User: The target is a DUF1871 domain-containing protein from Staphylococcus massiliensis: MNNNDLNIELYKLIANWNPMNFDDPTLGDAEVYEVMDQVHQLGEPDKIAHEIQNIYQFSFETTIPYERCKAIADQAVALKSSCKVN

The starting binder is this nanobody: QVQLQESGGGLVQAGGSLRLSCAASGSTDNIRIMGWYRQAPGKEREFVAAIFSSGFTNYADSVKGRFTISRDNAKNTVYLQMNSLKPEDTAVYYCAVPLSGSEGVIYWGQGTQVTVSS

Where do they meet?

Advisor: On a mostly helical surface of the target, where acidic E31, E34, D37 and E51 lie alongside nonpolar A30, I55 and F58. The binder uses all three CDR loops and some framework, with residues numbered sequentially along each chain. Every structure and verdict on binding here is a computed prediction, not a measurement. Each candidate is compared with the template, the best design so far.

User: What happens with E to D at position 103, in the binder's CDR3?

Advisor: The calculation favors it, and it becomes the template. The shorter acid keeps the hydrogen bond to the target's H50 but no longer rests against it. Elsewhere, binder F47 gains contact with target E61 and binder I106 with target F58, while binder R32 and S53 lose hydrogen bonds to target Q38 and E34. The benefit may come from this wider resettling.

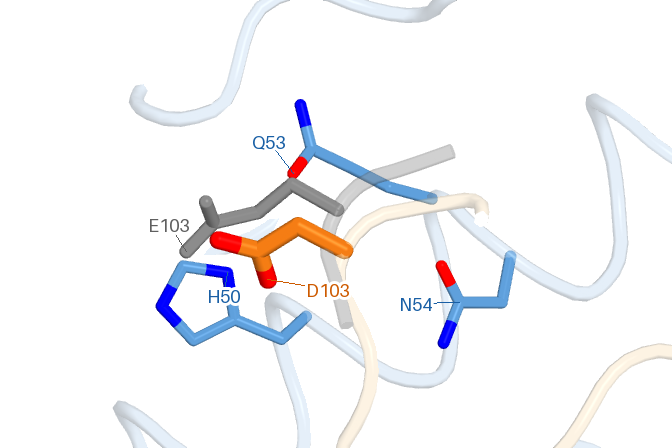
E to D at position 103 near H50, Q53 and N54, with the old side chain gray, the new one orange and target residues blue. Throughout, dashed lines are the polar contacts of just the one model drawn; the discussion ignores those that don't recur across predictions.

User: And F to V at position 56 in CDR2, with S to I at position 102 in CDR3?

Advisor: This pair is disfavored. F56 lies against the target's A30 and Y33, whereas valine reaches only A30. Position 102 just grazes target N54 either way. Among other shifts, binder R32 loses a salt bridge to target E34. The missing aromatic contact is a plausible cost, but the two changes cannot be separated.

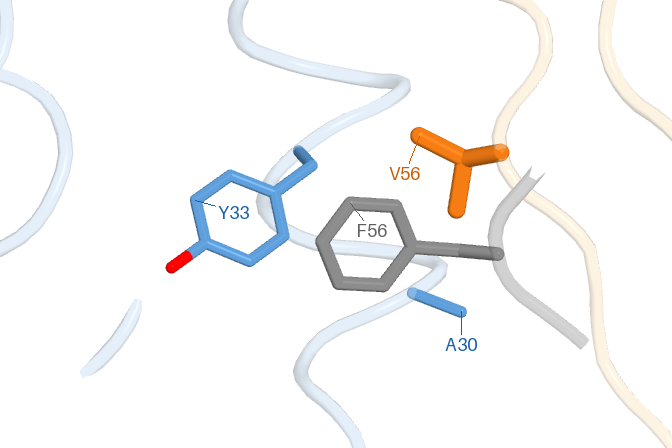
F to V at position 56, with target A30 and Y33.

User: How does P to T at position 98, in CDR3, fare?

Advisor: It is disfavored by the calculation. Threonine touches the target's F58 as proline does. Binder S53 and S54 even gain hydrogen bonds to target E34, though binder F47 loses target E61. Proline's ring restricts the backbone, so it may help hold CDR3 in shape.

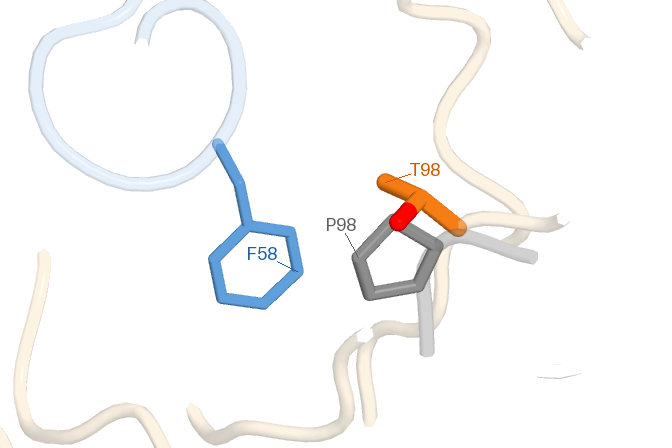
P to T at position 98, beside target F58.

User: What about G to R at position 101 in that loop?

Advisor: The calculation strongly disfavors it. G101 hydrogen-bonds to the target's E51 through its backbone, and with arginine the binder cannot be placed reliably. A positive charge near glutamate looks attractive, but this spot may need glycine's small size or backbone freedom.

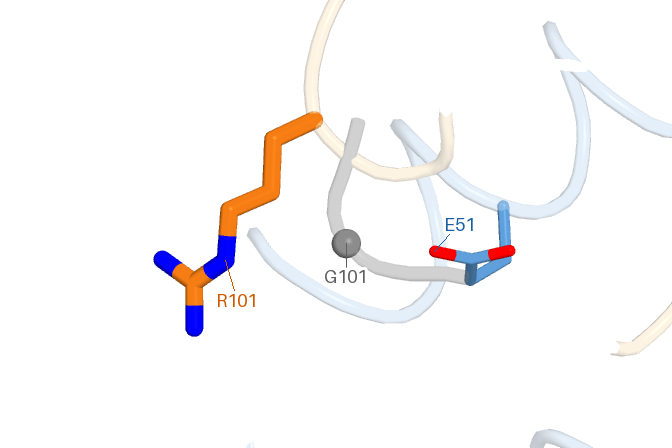
G to R at position 101, with target E51.

User: Suppose we take N to W at position 58 in CDR2 and I to W at position 106 in CDR3?

Advisor: Together they are heavily disfavored. In the template, binder N58 hydrogen-bonds to target E31 and touches F60, while binder I106 meets target F58. No dependable complex emerges with the tryptophans. Their bulk may crowd the interface, though either could be responsible.

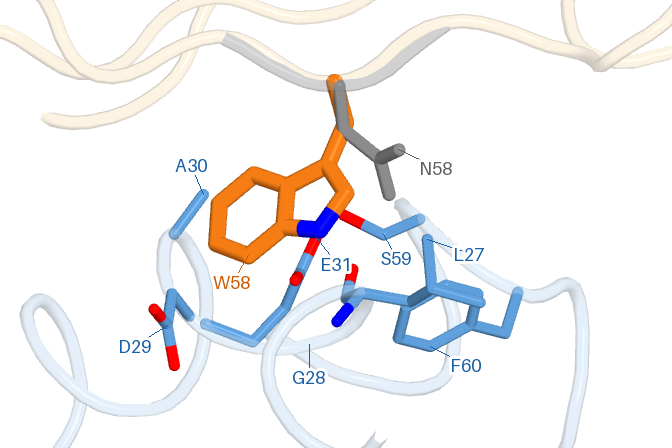
N to W at position 58, laid onto the template's pose, near target residues including L27, E31 and F60.

User: How about L to P at position 99, in CDR3?

Advisor: That candidate is disfavored. L99 only brushes the target's N54, yet with proline the binding arrangement becomes uncertain. Proline removes a backbone NH and limits the loop's shapes, which may matter more than the lost leucine side chain.

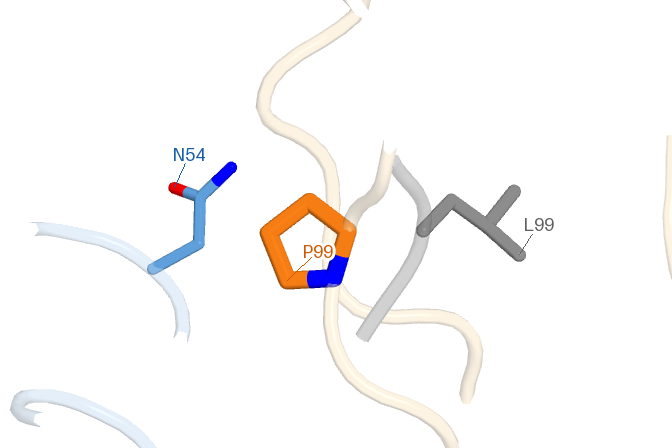
L to P at position 99, near target N54.

User: And P to V at position 98?

Advisor: The calculation disfavors valine here. Where proline sits against the target's F58, this candidate yields no trustworthy placement. Polar threonine and nonpolar valine both fall short, suggesting that proline's shape counts for more than hydrophobicity alone.

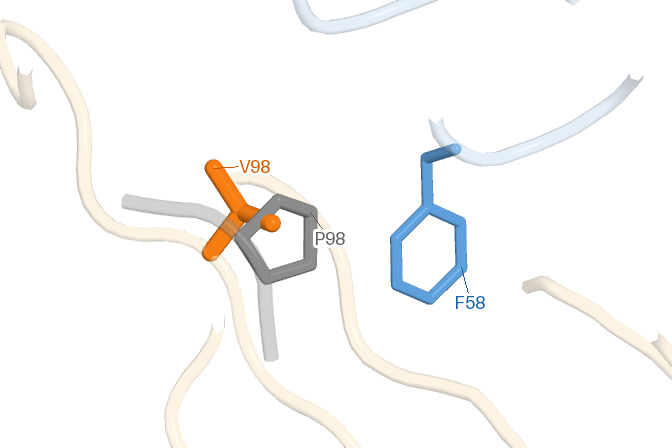
P to V at position 98, with target F58.

User: What does S to R at position 100, in CDR3, do?

Advisor: It is strongly disfavored. Serine makes only glancing contact with the target's E51, and arginine leaves the docking unresolved. As at position 101, nearby acid does not ensure that arginine helps, perhaps because the long side chain lacks room.

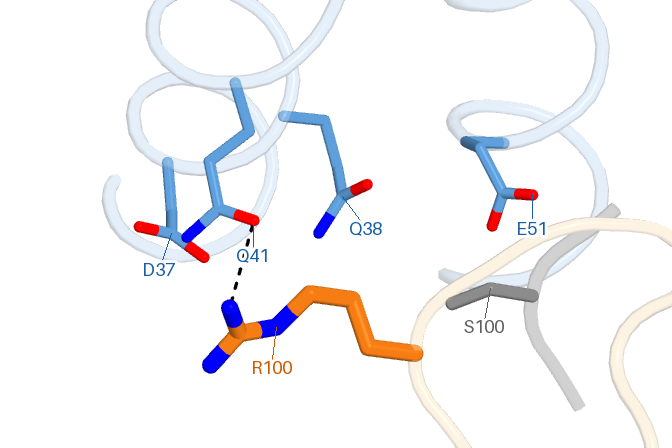
S to R at position 100, with target D37, Q38, Q41 and E51.

User: What about I to T at position 33, in CDR1?

Advisor: This change is favored by the calculation and joins D103 in the template. Threonine touches the target's F58 just as isoleucine does, so the contacts do not explain the gain. A smaller, more polar side chain that keeps the branched shape may suit the border between F58 and the acidic surface.

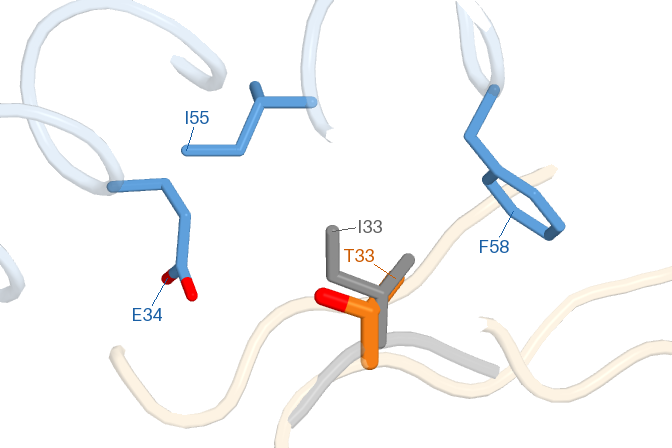
I to T at position 33, with target E34, I55 and F58.

User: And F to D at position 56, in CDR2?

Advisor: The calculation disfavors it. Like valine, aspartate keeps the target's A30 but loses Y33, this time with no second change involved. That supports a need for the ring's reach, and added negative charge may also suit this acidic region poorly.

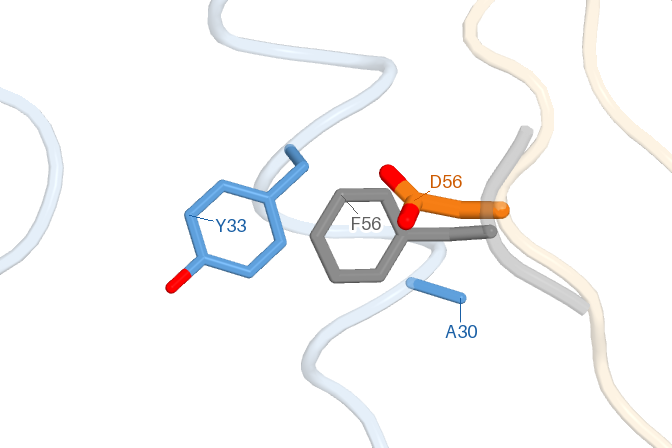
F to D at position 56, beside target A30 and Y33.

User: How do G to H at position 35 in CDR1 and S to N at position 100 in CDR3 fare together?

Advisor: They are disfavored by a wide margin. Binder G35 and S100 lightly touch the target's F58 and E51, respectively, and the candidate has no reliable bound arrangement. Histidine could fill space that F58 needs, but asparagine may be at fault too.

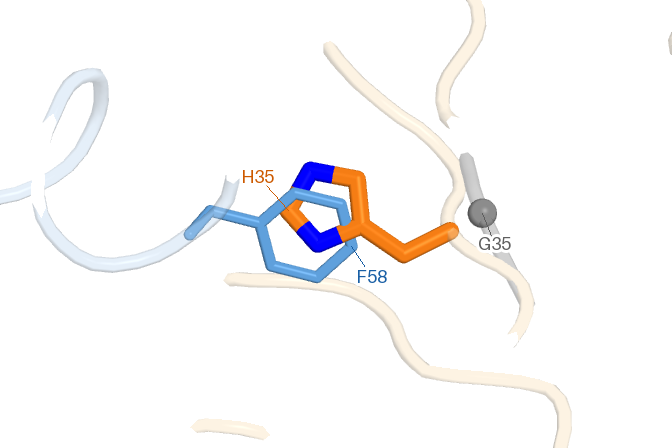
G to H at position 35, laid onto the template's pose, with target F58.

User: What about S to P at position 53 and S to L at position 54, both in CDR2?

Advisor: The calculation strongly favors the pair, and both enter the template. The serines only skim the target, S53 at E34 and D37, and S54 at E34. Proline still grazes E34, while leucine settles against D37. Binder F52 also gains target I55, and binder N58 gains a hydrogen bond to the backbone of target L27. Proline may steady the turn while leucine covers more surface, but neither can be credited alone.

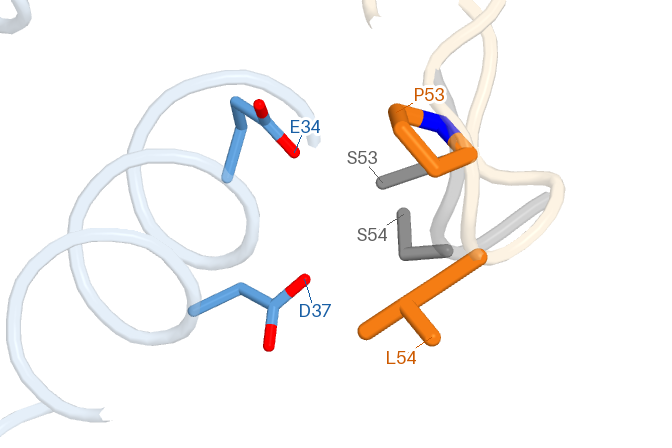
S to P at position 53 and S to L at position 54, with target E34 and D37.

User: And R to Y at position 32 in CDR1, with N to K at position 58 in CDR2?

Advisor: This combination is strongly disfavored. In the template, binder R32 forms salt bridges with target E34 and D37, touches Q38 and hydrogen-bonds to Q41. Binder N58 hydrogen-bonds to target E31 and the L27 backbone. The candidate cannot be positioned with confidence. Tyrosine lacks arginine's charge and lysine lacks asparagine's compact amide, so either could undo a polar anchor.

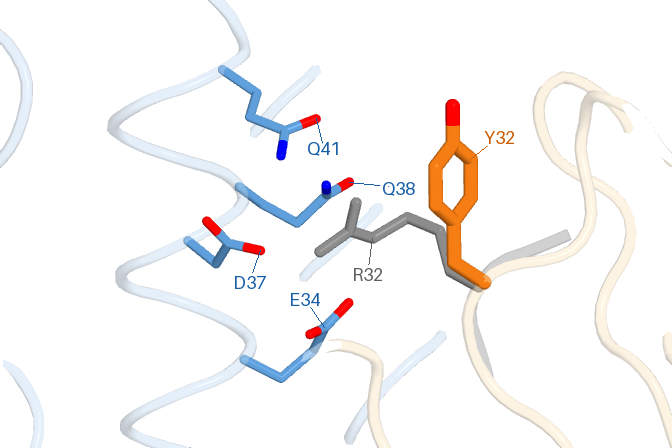
R to Y at position 32, laid onto the template's pose, with target E34, D37, Q38 and Q41.

User: What happens in CDR3 with G to Y at position 101 and G to D at position 104?

Advisor: The calculation heavily disfavors them. G101's backbone hydrogen bonds to the target's E51 and N54 give way to a faint tyrosine contact with H50. G104 brushes target N54, whereas aspartate finds no lasting partner. Losing the glycines probably reshapes the loop, consistent with the arginine result at 101.

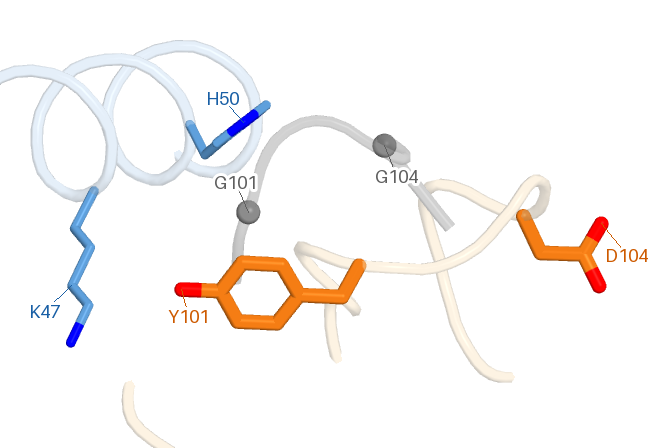
G to Y at position 101 and G to D at position 104, with the old binder laid onto the new pose, near target K47 and H50.

User: How about R to S at position 32 in CDR1 and F to N at position 52 in CDR2?

Advisor: That pair is sharply disfavored. Binder F52 spreads across the target's A30, E31, E34 and I55, while R32 pairs with E34 and D37. With both shortened, no credible complex is predicted. Losing a broad ring and a charged anchor could each be costly, and their shares are unknown.

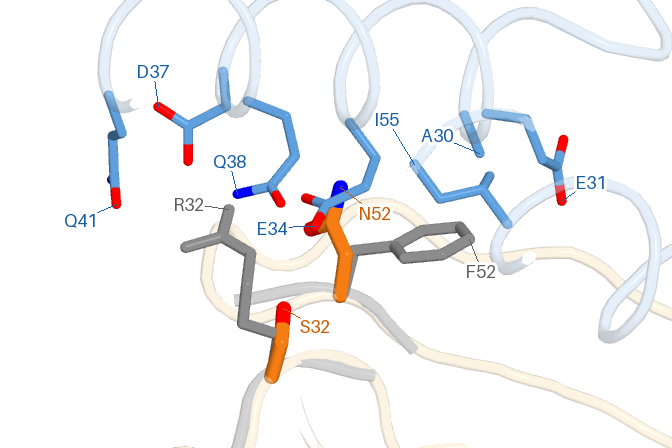
F to N at position 52 and R to S at position 32, laid onto the template's pose, with target residues including E31, E34, D37 and I55.

User: And L to T at position 54 in CDR2, with P to S at position 98 in CDR3?

Advisor: These are disfavored by the calculation. Threonine still meets the target's D37, and serine still meets F58. Binder S102 and G104 gain hydrogen bonds to target N54, but binder R32, F47 and N58 lose their links to target Q38, E61 and L27, respectively. The result fits the other replacements of P98, so it says little about leucine alone.

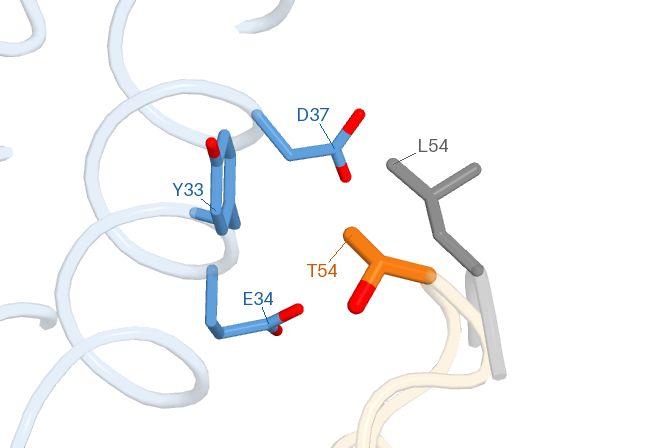
L to T at position 54, with target Y33, E34 and D37.

User: What about F to L at position 52 and F to V at position 56, in CDR2?

Advisor: The calculation disfavors them strongly. The two rings cover a target patch including A30, Y33, E34 and I55, and without them the binder's placement is uncertain. Both replacements are hydrophobic, so size or flat aromatic shape seems to matter.

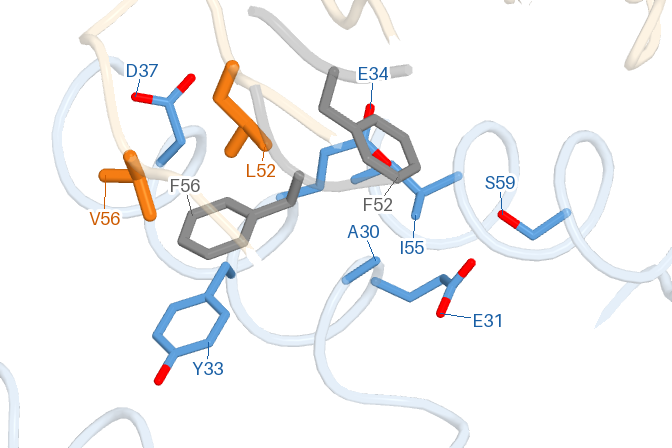
F to L at position 52 and F to V at position 56, with target residues including A30, Y33, E34 and I55.

User: And F to A at position 52 in CDR2, with I to L at position 106 in CDR3?

Advisor: This candidate is strongly disfavored. The binder adopts a different pose, with alanine touching the target's Y33 and E34 and losing A30, E31 and I55. Leucine makes no steady contact where I106 meets target F58. Removing the ring is the more drastic change and the likelier cause, but it is not isolated.

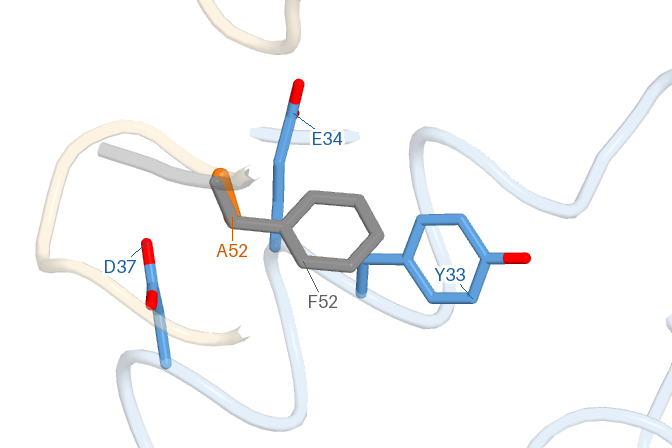
F to A at position 52, with the old binder laid onto the new pose, near target Y33, E34 and D37.

User: Which design comes out best overall?

Advisor: The one with T33, P53, L54 and D103, which the calculation strongly favors over the start and models with a confident interface: QVQLQESGGGLVQAGGSLRLSCAASGSTDNIRTMGWYRQAPGKEREFVAAIFPLGFTNYADSVKGRFTISRDNAKNTVYLQMNSLKPEDTAVYYCAVPLSGSDGVIYWGQGTQVTVSS

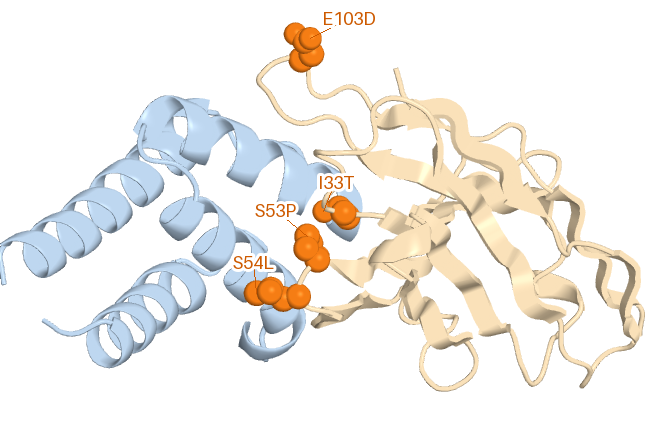
The whole final complex, with the target pale blue, the binder pale orange and side chains that differ from the start as orange spheres.

User: So what does this target want from a binder?

Advisor: The predictions favor a close-fitting, largely nonpolar cradle for the target's F58, formed by binder T33, Y37, F47, A50, A96, P98 and I106. They favor aromatic rings at binder positions 52 and 56 over the target's A30 region, with P53 and L54 together between them. Arginine at 32 complements target E34 and D37, and asparagine at 58 bonds to target E31 and L27, although the evidence for 32, 52 and 58 comes from paired changes.

In CDR3, they favor proline at 98, aspartate over glutamate at 103, and glycine at 101, whose backbone bonds to target E51 and N54. They disfavor arginine at 100 or 101 despite the acidic surface, proline at 99, and shrinking the CDR2 rings. Extra hydrogen bonds alone do not guarantee better predicted binding.